Designing a minibinder against 3-dehydroquinate dehydratase

Target, 3-dehydroquinate dehydratase from Gammaproteobacteria: MSLLILQGPGIPPEGLPPVLPSRCAGHGIGRVSCGDVEAMAAALRAVPASDAALVLIEPGELQVPRSAIPSLRRTFDALPVPYIELHADGGAELEAWLHPQHGPMAVVVTPHDRARGYAMSLGIAARRLASIEDAEGADRSCPS

Starting binder, 81 residues: GLYPFDFSNAKVSEKLAKKFYEFLEENYGISEEELRRLYREGKVIVSYDPKKETLIIEDVESGERIFFALKGNNIRIKIER

Folding the sequences together gives this model.
């Protein structure tokens, strides 16, 4: 299983801190840059055919036309895995105007502190992924 | 009303308190005991807003605040400076 990170437009190329939590070292991390709402919706619709067990979304400067809201909401409602919203630059939270039935498992808002936002979001993601894999026994090497 | 620190008297739900301590441990390495020490030393302010069901922790030195709440079983975190 893996974590899929979706990054909207306007996010610096180094979207993650250089050091990741050790608990995520055993789980694959994928990244997809989405230039617009159609690209993000397409990436979300591809999740059921992938090994992604959790999605982390940083919308960045994503612009969502009013006409696209119902379709985007349906895309989120059809997502078969939990997801986290991260907002590092003060953008509007997607949940607040999409009102999805399948809401995010967490919303993390860290204005001007993207590295901290990712650290928090990855910690939450790691705990959920570990819970999904609880049948694999204890990992004593990095309890943190 | 708001309680500066004592979740049993502030009527913080058991679920919210559990999730809050898990968050602190995982993201800051802070145990409940360490949080109480920081509070006694005046390094943090911890309060609860019962209308919004939101825990607020403030770093006294920086003035930064973390707002921690739940929506159902889902986590809501916001940082203000």
């Amino acid at each position: 299983m893996s974590l899929l990170i979706l990054q909207g437009p306007g996010i610096p190329p180094e979207g993650l801190p250089p050091v990741l939590p050790s608990r995520c070292a055993g789980h694959g991390i994928g990244r997809v840059s989405c230039g617009d709402v159609e690209a993000m919706a397409a990436a979300l619709r591809a999740v059921p055919a992938s090994d992604a067990a959790l999605v982390l979304i940083e919308p960045g400067e994503l612009q969502v036309p009013r006409s696209a809201i119902p379709s985007l909401r349906r895309t989120f409602d059809a997502l078969p895995v939990p997801y986290i919203e991260l907002h590092a630059d003060g953008g509007a939270e997607l949940e607040a105007w999409l009102h999805p039935q399948h809401g995010p498992m967490a919303v993390v808002v860290t204005p001007h502190d993207r590295a901290r936002g990712y650290a928090m979001s990855l910690g939450i993601a790691a705990r959920r992924l570990a819970s999904i894999e609880d049948a694999e026994g204890a990992d004593r090497s990095c309890p943190s | 009303g708001l309680y500066p620190f004592d979740f049993s008297n502030a009527k913080v739900s058991e679920k919210l308190a559990k999730k809050f301590y898990e968050f602190l441990e995982e993201n800051y390495g802070i145990s409940e005991e360490e949080l109480r020490r920081l509070y006694r030393e005046g390094k943090v302010i911890v309060s609860y807003d019962p209308k919004k069901e939101t825990l607020i922790i403030e770093d006294v030195e920086s003035g930064e605040r973390i707002f921690f709440a739940l929506k159902g079983n889902n986590i809501r975190i916001k940082i203000e400076r």

The binder's fourth strand pairs, backbone to backbone, with target residues M105 to V109. Its first helix lies against target M120 and R127, and salt bridges reach target E95, D113, R116 and R127. Every structure and binding outcome here is computed, and none is measured. Each trial edits the incumbent, the best design so far.

Trial 1. The edits are E22Q, E26R, N74H and I75R. Binder E22 and E26 form salt bridges with target R127, while N74 and I75 contact the target from P104 to V107. Would this variant outcompete the incumbent? Prediction: no, it would plausibly lose by a wide margin. No reliable binding pose emerges. Binder R26 may repel target R127, and R75 brings charge to a nonpolar contact, but the four effects cannot be separated.

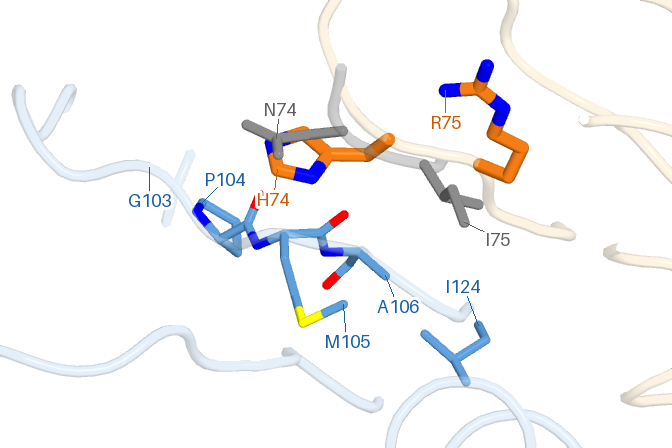
N74H and I75R overlaid on the earlier pose, with old side chains gray, new ones orange, and target residues, including P104, M105 and A106, blue. Each close-up shows one of several predicted models, with close polar atoms joined by dashes; only those that persist from model to model count as bonds in the text.

Trial 2. Binder R76 forms a salt bridge with target E95 and rests on V107. True or false: R76F strengthens binding. Prediction: false, binding weakens. The phenylalanine touches target E93 and V107 but cannot pair with the charge of E95, which probably explains the loss. The bridge from binder R81 to target D113 also disappears.

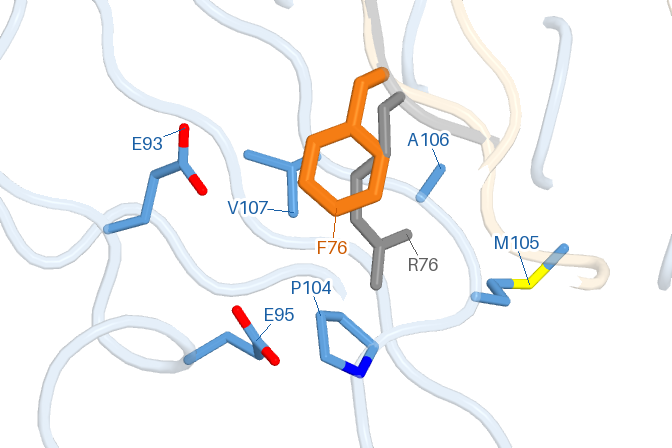
R76F with target E93, E95 and V107.

Trial 3. The edits are A17L, R76L, K78V and I79E. Binder A17 has no lasting contact, R76 meets target E95 and V107, and K78 lies on V109. Binder I79 bonds to the backbone of target V109 and nestles among T110, R116 and M120. Do these edits help or harm binding? Prediction: they harm it greatly. The binder cannot be placed with confidence. Losing the E95 bridge and putting an acid beside M120 are both plausible causes.

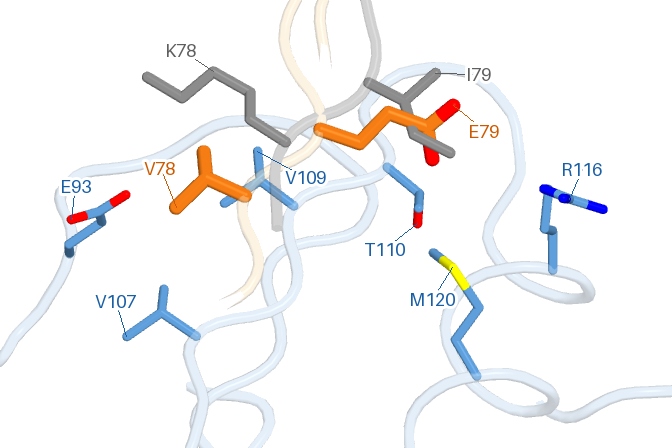
I79E and K78V with target V109, T110, R116 and M120.

Trial 4. The edits are I75D, R76V, I79S and R81N. Binder I75 sits on target A106, I79 meets T110, R116 and M120, and the two arginines pair with E95 and D113. Does this variant retain less affinity than the incumbent? Prediction: yes, far less. Its position on the target is uncertain, perhaps because two hydrophobic anchors and two salt bridges go at once.

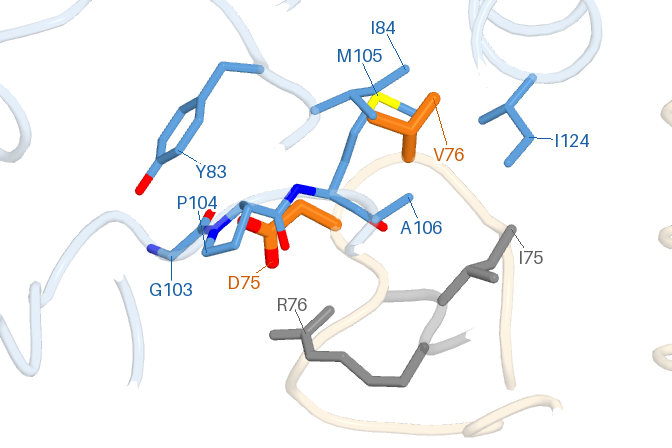
R76V and I75D overlaid on the earlier pose, with target P104, A106 and I124.

Trial 5. Binder E34, in the second helix, has no steady contact with the target. Would the E34K variant outcompete the incumbent? Prediction: yes, plausibly it would. K34 makes no steady contact either, and binder E22 stops resting against target R127, so the contacts do not explain the gain. E34K is carried forward.

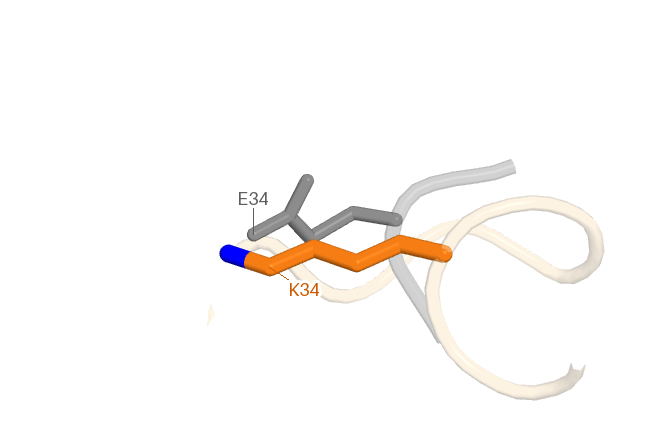
E34K, with no target residue near enough to draw.

Trial 6. In the incumbent, the binder's last residue, R81, only grazes target H112. True or false: R81M strengthens binding. Prediction: true, binding improves. M81 finds no regular partner. In the starting design R81 lies near target R116, so relief of repulsion between positive charges is a possible reason. R81M joins the incumbent.

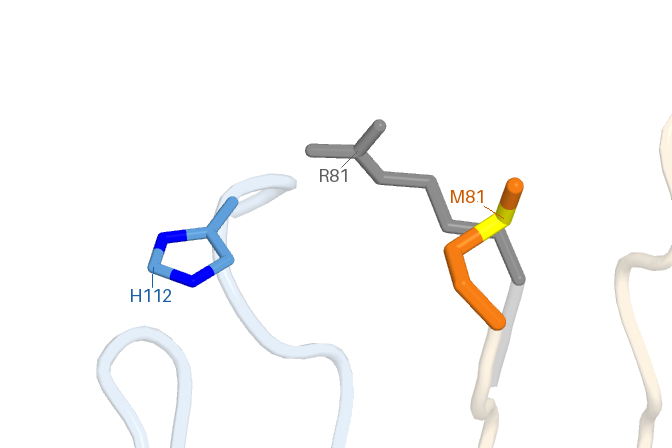
R81M with target H112.

Trial 7. The edits are K11N, E26Q, I57K and I75P. Binder K11 and I57 lack steady target contacts, and E26 bridges to target R127. Binder I75 touches target A106 and makes backbone hydrogen bonds with M105 and V107. Plainly, do these edits help or harm? Prediction: they help binding. Q26 still lies against R127, without the salt bridge. P75 keeps the A106 contact and the V107 bond but loses the M105 bond, as expected for a residue with no backbone NH. Binder N27 gains a hydrogen bond to target R127, and binder I77 now reaches M120. The helix and strand may be better seated, though no single edit can take the credit. All four are kept.

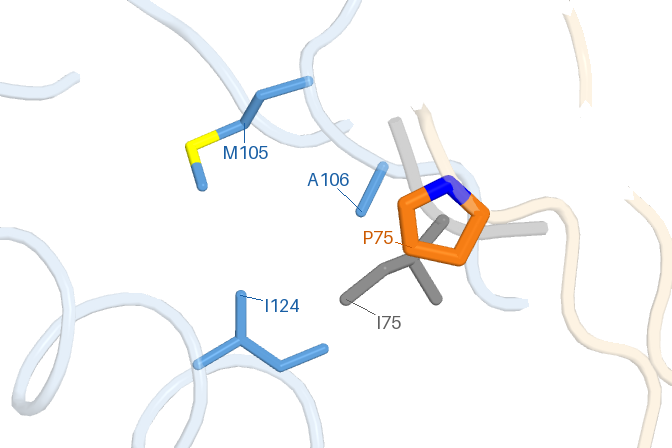
I75P with target M105, A106 and I124.

Trial 8. Binder I77 pairs with the backbone of target V107 and V109, and its side chain meets M120. Does the I77D variant retain less affinity than the incumbent? Prediction: yes, much less. The binder takes a different pose, with D77 bridging to target R128. The hydrophobic middle of the original interface probably cannot accommodate a charge.

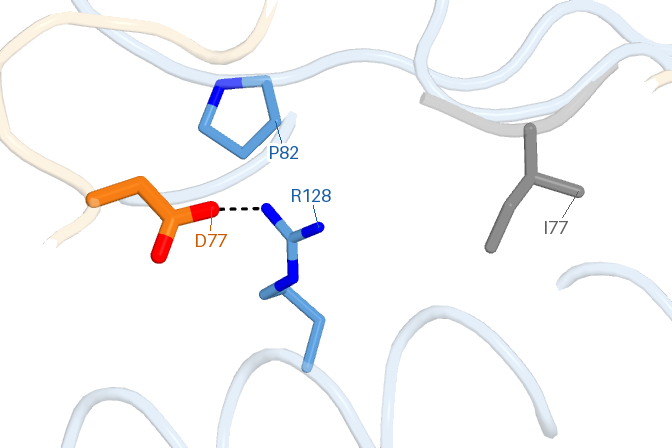
I77D with target P82 and R128, the old binder overlaid on the new pose.

Trial 9. Binder M81 has no consistent target contact. Would the M81E variant outcompete the incumbent? Prediction: no, it would plausibly lose heavily. E81 forms no steady contact, even with the oppositely charged target R116 nearby, and binder I79 loses touch with R116. The acid may disturb that corner, but the contacts do not account for so large a drop.

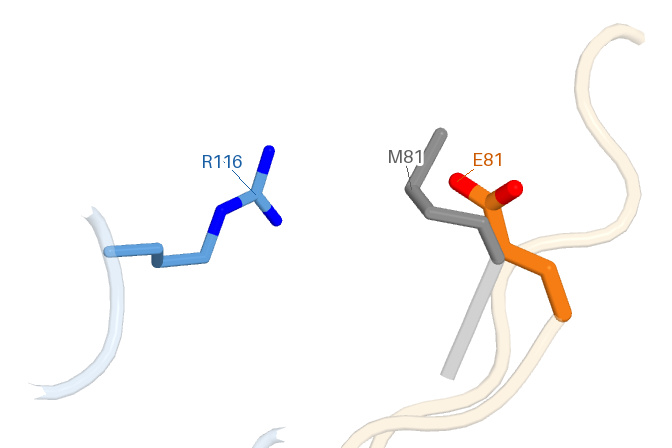
M81E with target R116.

Trial 10. Binder E64, in the third strand, forms a salt bridge with target R116. True or false: E64D strengthens binding. Prediction: false, binding becomes far weaker. D64 keeps the bridge, but the pose shifts. The fourth strand gains contacts with target E93, V107 and V108, while binder F23 leaves target M120, N27 loses its bond to R127, and N74 leaves M105. The shorter acid may pull the binder out of position to reach its partner.

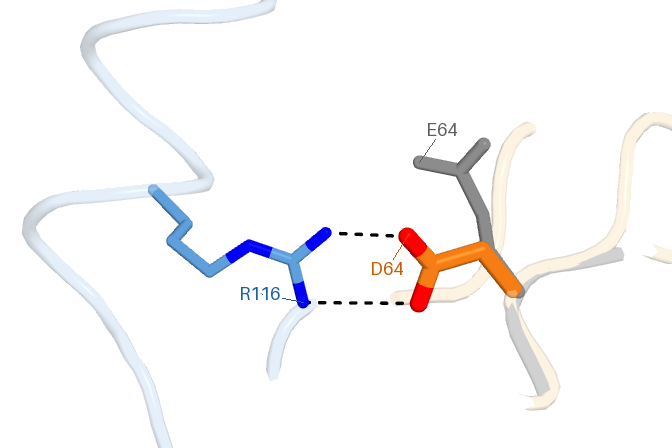
E64D with target R116, the old binder overlaid on the new pose.

Trial 11. The edits are Q26D, K71N, R76I and K78I. Binder Q26 touches target R127, and K78 touches V109. Binder K71 and R76 both bridge to target E95, with R76 also contacting P104 and V107. Does this set help or harm binding? Prediction: it harms it severely. D26 gains a salt bridge to R127, N71 hydrogen-bonds to E95, and the isoleucines keep the valine contacts, while binder P75 comes off target A106. Losing both bridges to E95 is a likely cost, though this trial does not isolate it.

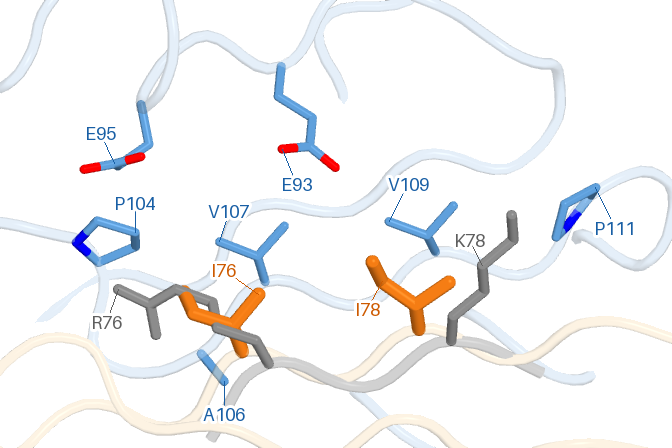
R76I and K78I with target E95, V107 and V109.

Trial 12. Binder K78 lies across target V109. Does the variant with K78I alone retain less affinity than the incumbent? Prediction: yes, far less. I78 still covers V109, but binder R76 abandons target E95 and P104 for E93, and binder I77 loses M120. The branched, uncharged side chain seems to unsettle its neighbours even while keeping its own contact.

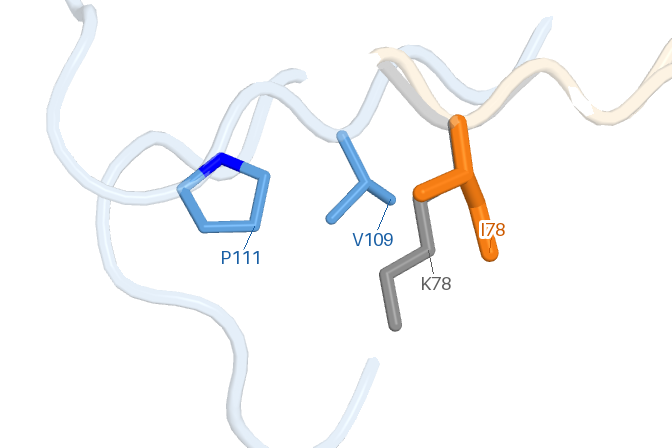
K78I with target V109 and P111.

Trial 13. Binder R76 now hydrogen-bonds to the backbone of target P104, besides bridging to E95 and touching V107. Would R76F, made in this background, outcompete the incumbent? Prediction: no, it would plausibly fall far behind. F76 keeps only the V107 contact, and binder N27 loses its bond to target R127. As in trial 2, a ring appears to be a poor substitute for arginine's polar interactions.

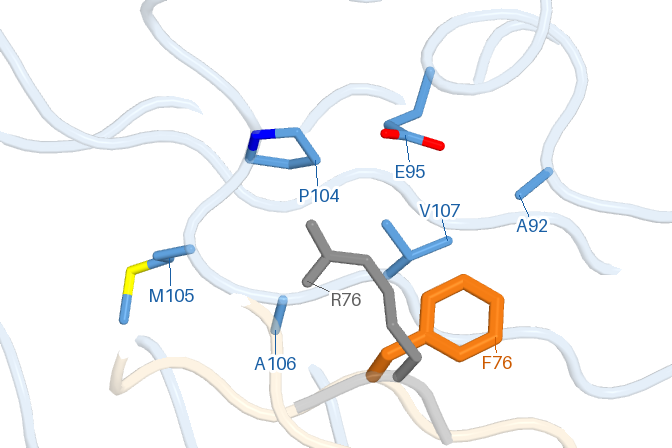
R76F with target E95, P104 and V107.

Trial 14. The edits are Q26W, E64Q, K71Y and I79Y. Binder Q26 rests on target R127, E64 and K71 bridge to target R116 and E95 respectively, and I79 fits against T110, R116 and M120. True or false: these edits strengthen binding. Prediction: false, binding is much weaker. No dependable pose is found. Removing two salt bridges while adding bulky rings may spoil both charge pairing and fit.

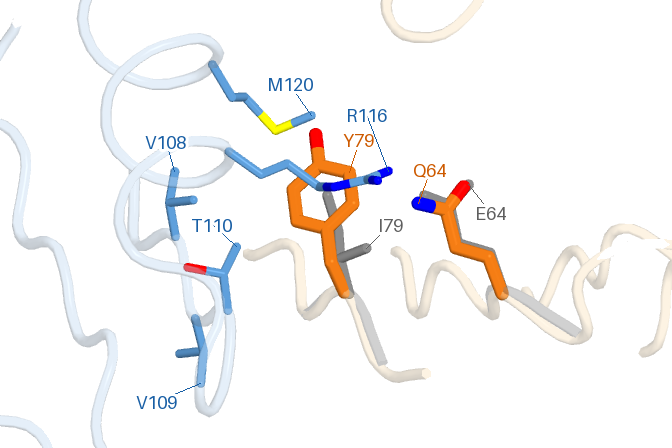
I79Y and E64Q overlaid on the earlier pose, with target T110, R116 and M120.

Trial 15. Binder R76 engages target E95, P104 and V107. Does R76M help or harm binding? Prediction: it harms it greatly. Methionine preserves the V107 contact, and no contacts change elsewhere. This is the cleanest sign that arginine's salt bridge and hydrogen bond matter, and that a long, flexible side chain is not enough.

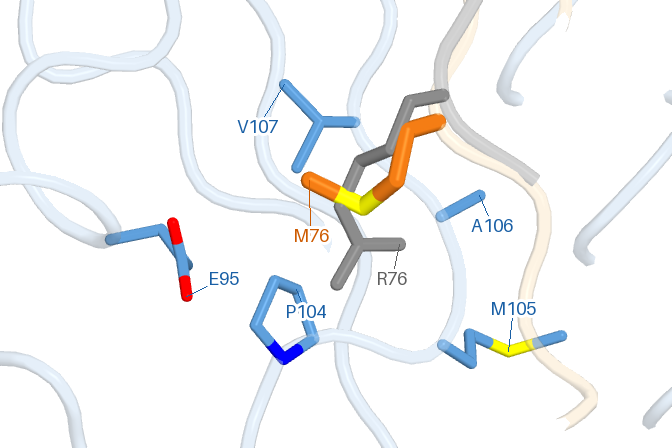
R76M with target E95, P104 and V107.

Trial 16. Binder P75 sits on target A106 and bonds to the V107 backbone. Does the P75K variant retain less affinity than the incumbent? Prediction: yes, much less. The binder has no convincing placement. This nonpolar spot probably rejects a charged side chain, which also fits the variants carrying arginine and aspartate here in trials 1 and 4.

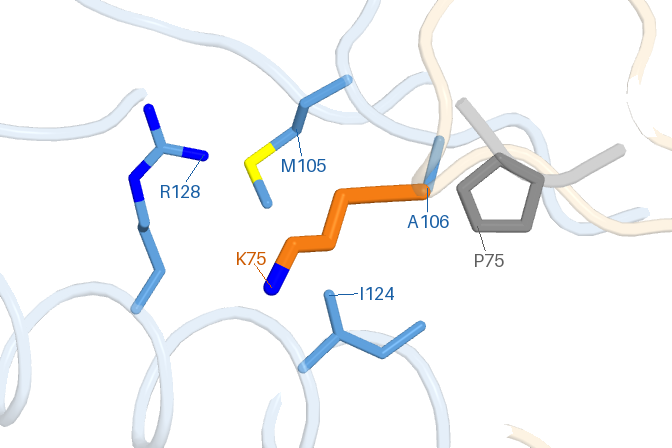
P75K overlaid on the earlier pose, with target A106, I124 and R128.

Trial 17. Binder Q26 leans on target R127. Would the Q26T variant outcompete the incumbent? Prediction: no, it would plausibly lose by a long way. T26 hydrogen-bonds to R127, and binder E22 and K78 gain salt bridges to target R127 and E93. However, binder N27 loses its bond to R127, I77 leaves target M120, and I79 leaves R116. The added polar contacts apparently do not make up for looser central packing.

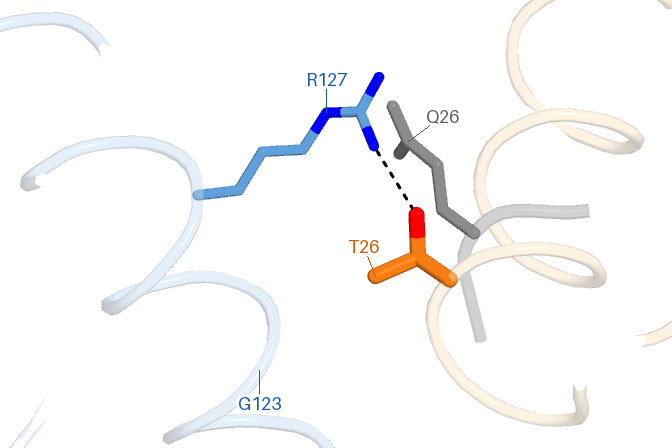
Q26T with target G123 and R127.

The best design is the incumbent from trial 7, predicted to bind far better than the start, with a confidently modelled interface. It carries K11N, E26Q, E34K, I57K, I75P and R81M.

Final binder: GLYPFDFSNANVSEKLAKKFYEFLEQNYGISEEKLRRLYREGKVIVSYDPKKETLIKEDVESGERIFFALKGNNPRIKIEM

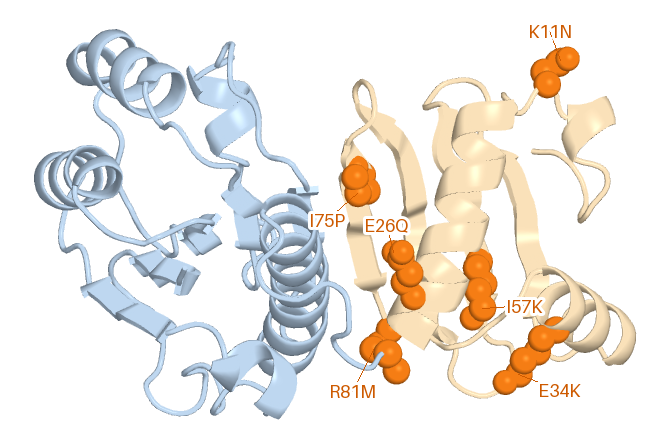
The final complex, with the target pale blue, the binder pale orange and side chains that differ from the start as orange spheres.

The predictions favor a binder strand that pairs with target V107 and V109 and offers nonpolar side chains at 75, 77 and 79: proline against target A106, and the two isoleucines against M120. Binder F23, N27 and Y28 also gather around M120, while Q26 and N27 hold target R127. Around this core, they favor binder K71 and R76 facing target E95, lysine at 78 over V109, and the full reach of glutamate at 64 toward R116. Neutral methionine at 81 and lysine at 34 are preferred too, although neither makes a steady contact.

They disfavor charge at binder positions 75 and 77, hydrophobic replacements for R76, isoleucine at 78, aspartate at 64, threonine at 26 and glutamate at 81. Replacing I79 also looks risky, though it is tested only alongside other edits. In these models, a new salt bridge at the edge does not rescue a design that gives up contacts at the centre.